Researcher: The target is the protein component of a bacterial ribonuclease P: MLEKKNRLLKRKEFSYVFHRGKRFSTKLVVLNYTPTKLPQFRVGFSVSKKIGKAVIRNKVKRRMREIVRSLKNQINDQYNYVFVARAGIEVASYDEIKQSIVYCLEKCGLTKKEPN

The starting binder is a nanobody: QVQLQESGGGLVQPGGSLRLSCAASGSIYGDYSIGWYRQAPGKQREPVAISFSPSTLRYAEPVKGRFTISRDNAQNKVYLQMNSLKPEDTAVYYCWLQMERDPGDSWGQGTQVTVSS

Folding the sequences together gives this model.
Amino acid sequence: MLEKKNRLLKRKEFSYVFHRGKRFSTKLVVLNYTPTKLPQFRVGFSVSKKIGKAVIRNKVKRRMREIVRSLKNQINDQYNYVFVARAGIEVASYDEIKQSIVYCLEKCGLTKKEPN
Amino acid sequence: QVQLQESGGGLVQPGGSLRLSCAASGSIYGDYSIGWYRQAPGKQREPVAISFSPSTLRYAEPVKGRFTISRDNAQNKVYLQMNSLKPEDTAVYYCWLQMERDPGDSWGQGTQVTVSS
Repeated sequence: MLEKKNRLLKRKEFSYVFHRGKRFSTKLVVLNYTPTKLPQFRVGFSVSKKIGKAVIRNKVKRRMREIVRSLKNQINDQYNYVFVARAGIEVASYDEIKQSIVYCLEKCGLTKKEPN
Repeated sequence: QVQLQESGGGLVQPGGSLRLSCAASGSIYGDYSIGWYRQAPGKQREPVAISFSPSTLRYAEPVKGRFTISRDNAQNKVYLQMNSLKPEDTAVYYCWLQMERDPGDSWGQGTQVTVSS
């Protein structure tokens, strides 16, 4: 489970990332991100009603949250993030969603470099 | 700026087959997903079959083994072969396209499929 300190919780926090952040789109997700002064990153997930009923939306959100939890130690702590689900994600596999999230982080330079 | 034109809908008996076609035109660039959603009366629109790429095809559980999506990238067309049709497949079927770099979706007008005796 993704720890509370790594979660965007307030509407204002989401709005700030959306309005002030940079955006990168993939087939399954859109990443929005902006610098933070916090000691660790925070992440939020947005799944609109067009994706499906609440059960479907909650399932998609849970999968994205678990993926980010699994990547926690690789994610750059100097940013806050919002991942927005795109239509079609409801039939995608866990691994496809993970590849999309990883791709967003890598292409935007948002992964930690691992020195030897 | 993407236009989607569906065809091939109609009335068919249970157990029958239909083939839907969709032609995409307009400002299409880069990688895109293309496929089919459906909406029955009083229900929410749901995915049926999606081509995320020419080699990555996904199906909703109720249609697996009965429906086959195929894609012609050279002509920007997508097809849905629907076999062993059941009354619960009755719906308006919508062509759908989503470009990787464009946050918006494109939708066709829909084509009616009715499976009834």

How does it sit?

Modeller: All structures and outcomes here are computed, not measured. Numbering is sequential along each chain, not an antibody scheme. CDR3 runs along target Phe24 to Lys27, Arg86 and Ala87. CDR2 covers target Leu28, Gly88 and Val91 and reaches Glu96, while framework residues Tyr37, Gln44 and Pro47 extend the interface.

Researcher: What does P103R do to the binder?

Modeller: Pro103 grazes target Arg23 and Arg86. Predicted binding is about unchanged, so the baseline stays. The arginine sits near the like charge of target Arg23, apparently at little net cost.

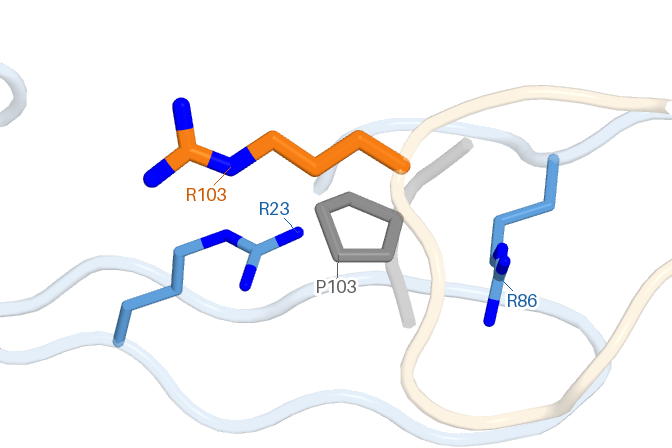
P103R near target Arg23 and Arg86, with the old side chain gray, the new orange and target residues blue. Dashes in these pictures mark polar contacts in a single prediction; a bond that most other predictions lack is treated as absent in the text.

Researcher: And R101M?

Modeller: Arg101 rests against target Phe24 and hydrogen-bonds to the Ser25 backbone. Predicted affinity is far lower, with no reliable placement. Methionine's side chain cannot donate that bond, which may explain it.

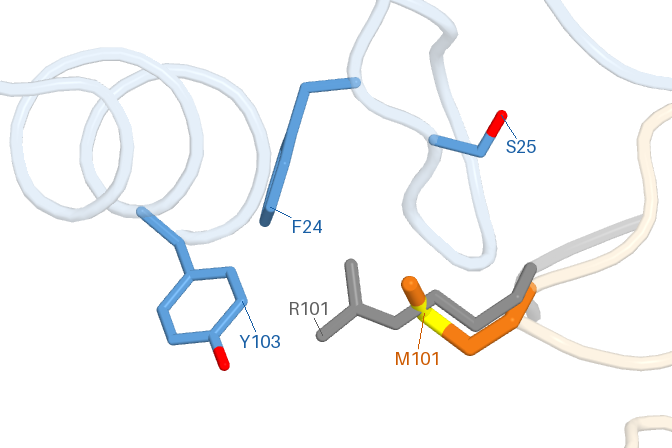
R101M overlaid on the earlier pose, beside target Phe24, Ser25 and Tyr103.

Researcher: What about F52M?

Modeller: Phe52 contacts target Leu28, Gly88, Val91 and Ala92, and its backbone bonds to Lys27. Predicted binding is much weaker, and the pose uncertain. This nonpolar patch probably suits a broad ring better than a flexible chain.

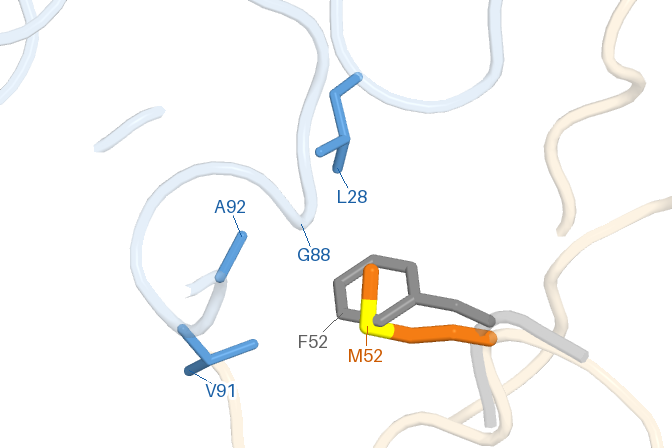
F52M with target Leu28, Gly88, Val91 and Ala92.

Researcher: D31E with T56I?

Modeller: Asp31 brushes target Lys27, and Thr56 target Glu96. Predicted affinity holds level, and neither edit is kept. Glu31 has no lasting contact and Ile56 stays marginal, suggesting both contribute little here.

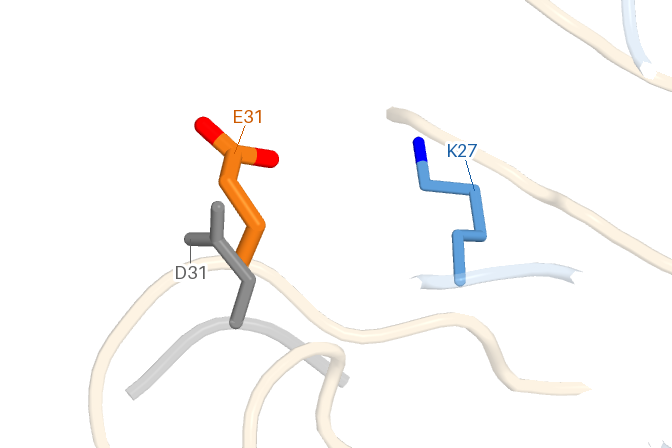
D31E beside target Lys27.

Researcher: How does I50V fare?

Modeller: Ile50 lies against target Gly88 and Val91. Predicted binding is similar, so the baseline stands. Valine keeps only the Val91 contact, while binder Tyr37 gains a hydrogen bond to target Glu90. A slightly smaller aliphatic group seems adequate.

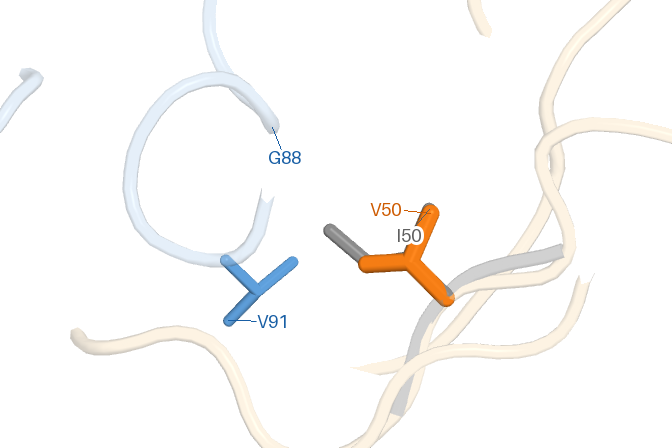
I50V with target Gly88 and Val91.

Researcher: And D105N?

Modeller: Asp105 just reaches target Ala87. Predicted binding is stronger, and this candidate becomes the baseline. Asn105 is equally peripheral. Binder Gln98 trades a hydrogen bond to target Arg86 for one to the Lys27 backbone, but it also does so with P103R, so the contacts leave the gain unexplained.

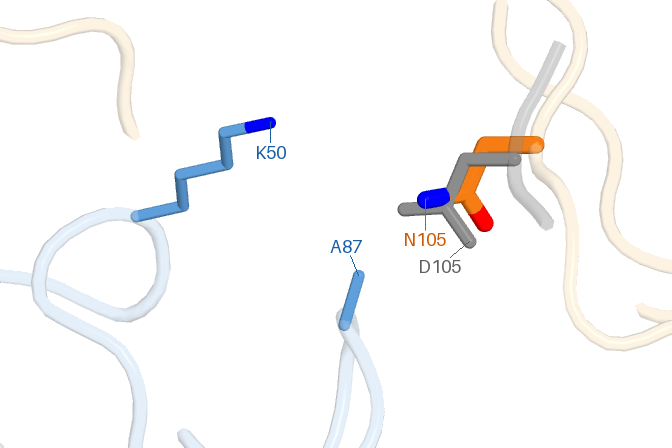
D105N near target Lys50 and Ala87.

Researcher: S53E together with N105D?

Modeller: Ser53 skims target Lys27, and Asn105 target Ala87. Predicted affinity is lower, so both edits are dropped. Glu53 forms a salt bridge with target Lys27, but binder Phe52 and Gln98 lose their hydrogen bonds to that residue. Those losses, or undoing D105N, may outweigh the bridge.

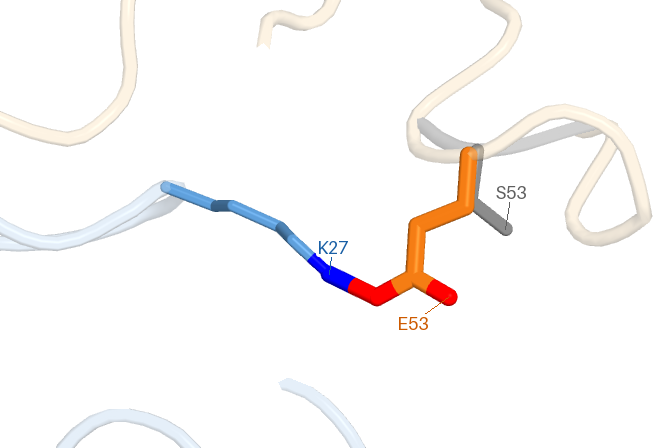
S53E beside target Lys27.

Researcher: What of F52M with R101H?

Modeller: Phe52 covers the patch around target Leu28, while Arg101 now only brushes target Phe24 and Ser25. Predicted binding is far weaker, with no dependable pose. Given its effect alone, F52M could account for this, leaving histidine's share unknown.

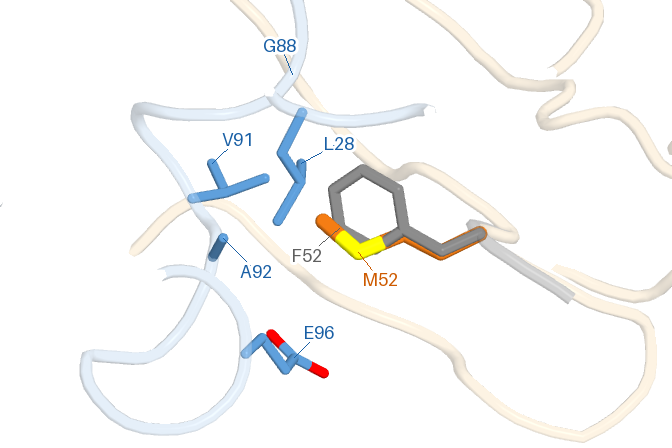
F52M with target Leu28, Gly88, Val91, Ala92 and Glu96.

Researcher: And D102S?

Modeller: Asp102 bonds to target Arg86 through its backbone. Predicted affinity hardly moves, and the edit is not kept. Serine preserves the bond, plausibly because it needs no particular side chain. New bonds from binder Pro103 and Gly104 to target Arg86, and binder Arg101 to target Tyr103, bring no evident benefit.

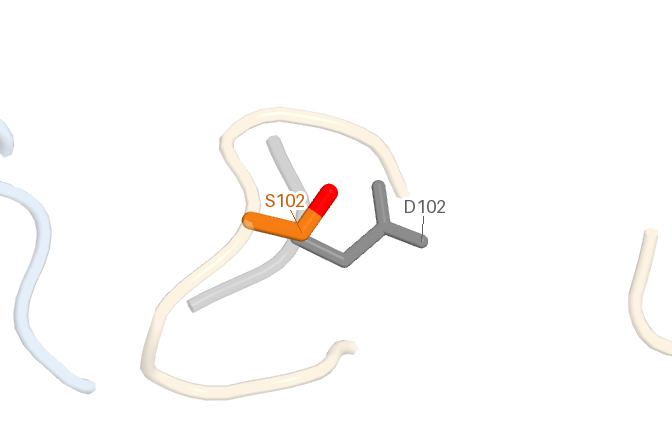
D102S, with no target residue near enough to draw.

Researcher: S53K plus T56L?

Modeller: Ser53 and Thr56 lightly touch target Lys27 and Glu96, respectively. Predicted binding is comparable, leaving the baseline in place. Lys53 finds no steady partner, Leu56 leans on target Glu96, and binder Phe52 swaps its bond to target Lys27 for packing. These small changes may cancel.

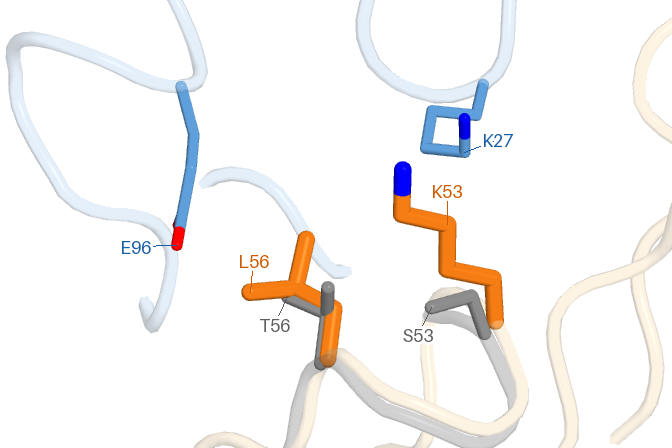
S53K and T56L with target Lys27 and Glu96.

Researcher: How about I50D with G104P?

Modeller: Ile50 covers target Gly88 and Val91, and Gly104 grazes target Arg86. This candidate has far lower predicted affinity and cannot be placed reliably. Burying a charge is probably costly, and proline may distort CDR3, but their effects cannot be separated.

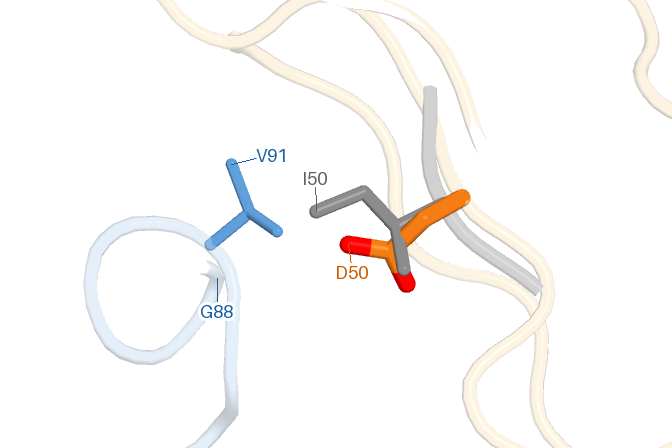
I50D overlaid on the earlier pose, beside target Gly88 and Val91.

Researcher: I50F with R58T?

Modeller: Ile50 and Arg58 both touch target Val91, and Arg58 forms a salt bridge with target Glu96. Predicted binding is much weaker, with no clear pose. The ring may crowd the patch, and threonine cannot replace the charge pair. Either could be responsible.

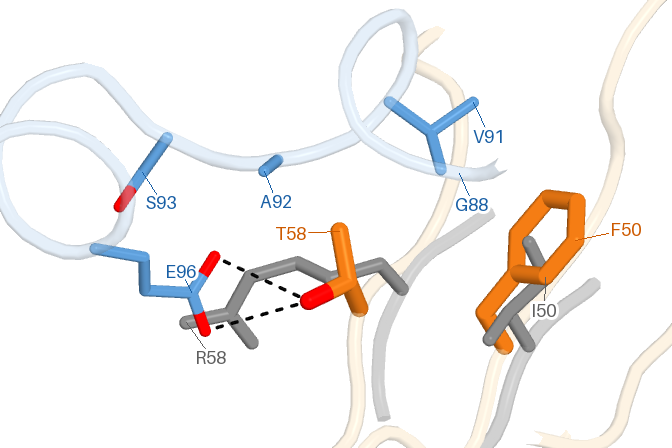
I50F and R58T with target Gly88, Val91, Ala92, Ser93 and Glu96.

Researcher: And M99F with D102E?

Modeller: Met99 and Asp102 both hold target Arg86 through their backbones. Predicted affinity is higher, and both edits join D105N in the baseline. Those bonds persist, binder Gly104 adds another, and binder Pro103 meets target Arg23, though binder Phe52 loses its backbone bond. The pair may settle the loop more favorably, but neither edit can be credited alone.

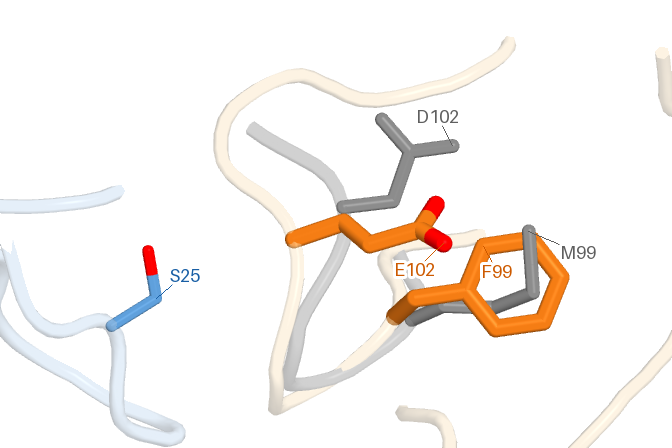
M99F and D102E near target Ser25.

Researcher: What does I34T do?

Modeller: Ile34 has no lasting target contact. Predicted binding is essentially the same, so the baseline stays. Threonine makes none either, which probably explains the indifference, although binder Pro103 slips off target Arg23.

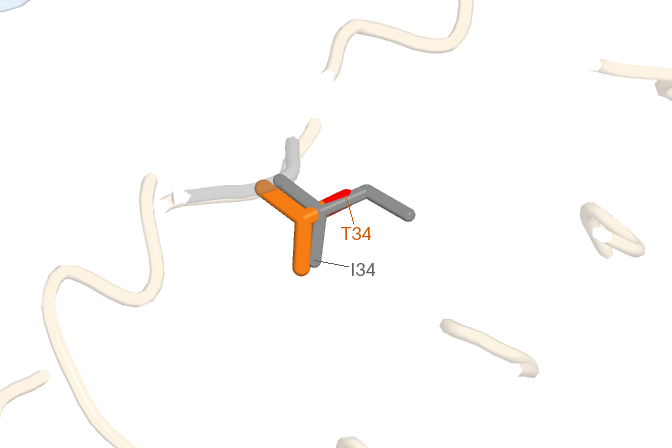
I34T, with no target residue close enough to show.

Researcher: I50N with E102W?

Modeller: Ile50 meets target Gly88 and Val91, and Glu102's backbone bonds to target Arg86. Predicted affinity is far lower, and the placement uncertain. Polar asparagine may suit the nonpolar patch poorly, or bulky tryptophan may disturb the loop.

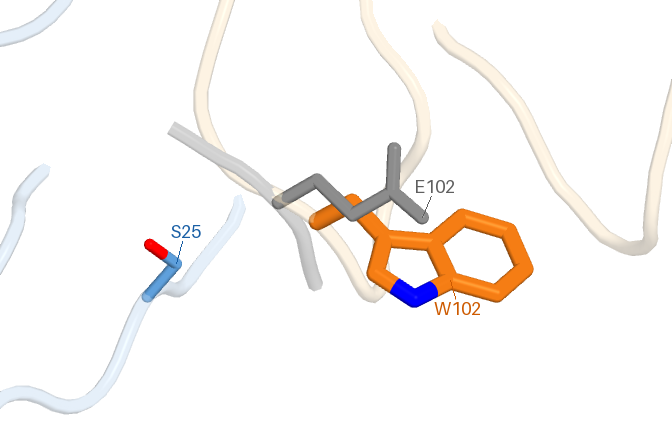
E102W overlaid on the earlier pose, near target Ser25.

Researcher: I50F with Y59W?

Modeller: Ile50 sits on that same patch, and Tyr59 just reaches target Val91. Much weaker binding is predicted. Both replacements keep those contacts, and binder Tyr37 gains a bond to target Glu90, but binder Gln44 loses target Lys49 and Gly52. The added bulk may shift the framework.

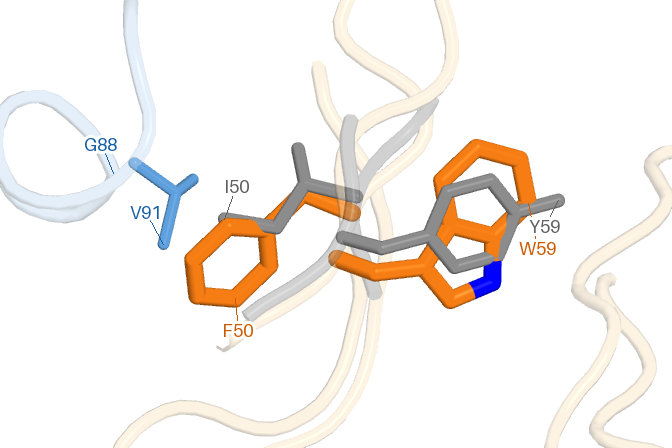
I50F and Y59W with target Gly88 and Val91.

Researcher: T56K with Q98A?

Modeller: Thr56 brushes target Glu96. Gln98 lies against target Arg86 and bonds to the backbones of target Lys27 and Ala87. Predicted binding is stronger, and both edits are kept. Lys56 only grazes Glu96, and Ala98 only grazes Arg86. However, target Lys27 gains a salt bridge with binder Asp31 and recovers its bond to binder Phe52. Alanine may give Lys27 room, or the new lysine may complement Glu96 from a distance; neither edit is isolated.

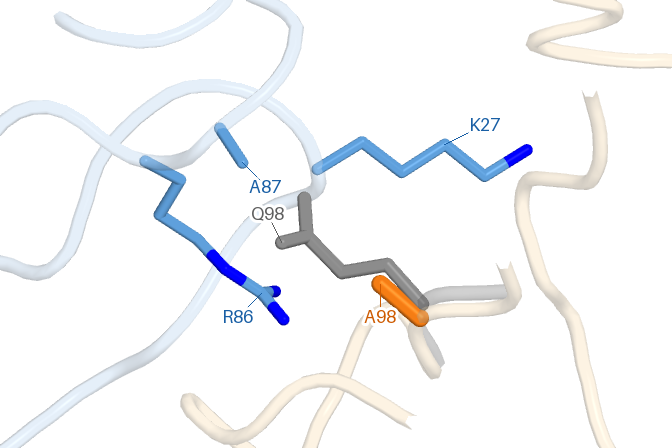
Q98A with target Lys27, Arg86 and Ala87.

Researcher: Which design is best overall?

Modeller: The one carrying T56K, Q98A, M99F, D102E and D105N, with predicted binding far stronger than at the start: QVQLQESGGGLVQPGGSLRLSCAASGSIYGDYSIGWYRQAPGKQREPVAISFSPSKLRYAEPVKGRFTISRDNAQNKVYLQMNSLKPEDTAVYYCWLAFEREPGNSWGQGTQVTVSS

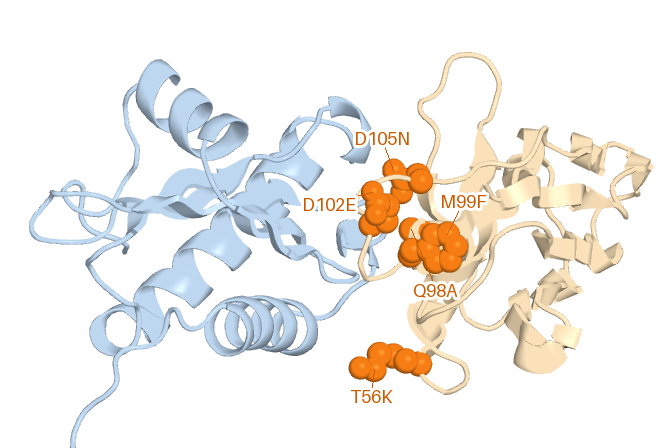
The final complex, target pale blue and binder pale orange, with changed side chains as orange spheres.

Researcher: What does this target want from a binder?

Modeller: The predictions favor nonpolar cover for target Leu28, Gly88 and Val91: an aromatic ring at binder position 52 and isoleucine or valine at 50. Around that patch, the best design pairs binder Arg58 with target Glu96 and binder Asp31 with target Lys27, supported by binder Tyr37, Gln44, Pro47 and Trp96.

In CDR3, they favor Arg101 against target Phe24 and Ser25, and a backbone that offers hydrogen bonds to target Arg86. Loop shape therefore seems to matter more than side-chain contacts at binder positions 99 and 102. Asn105 is favored on its own, while Phe99 with Glu102, and Lys56 with Ala98, are supported only as pairs.

They disfavor methionine at binder position 52 or 101. Charged, polar or bulky residues at 50 also look risky, though that evidence comes from paired edits. An extra salt bridge or hydrogen bond does not by itself ensure higher predicted affinity.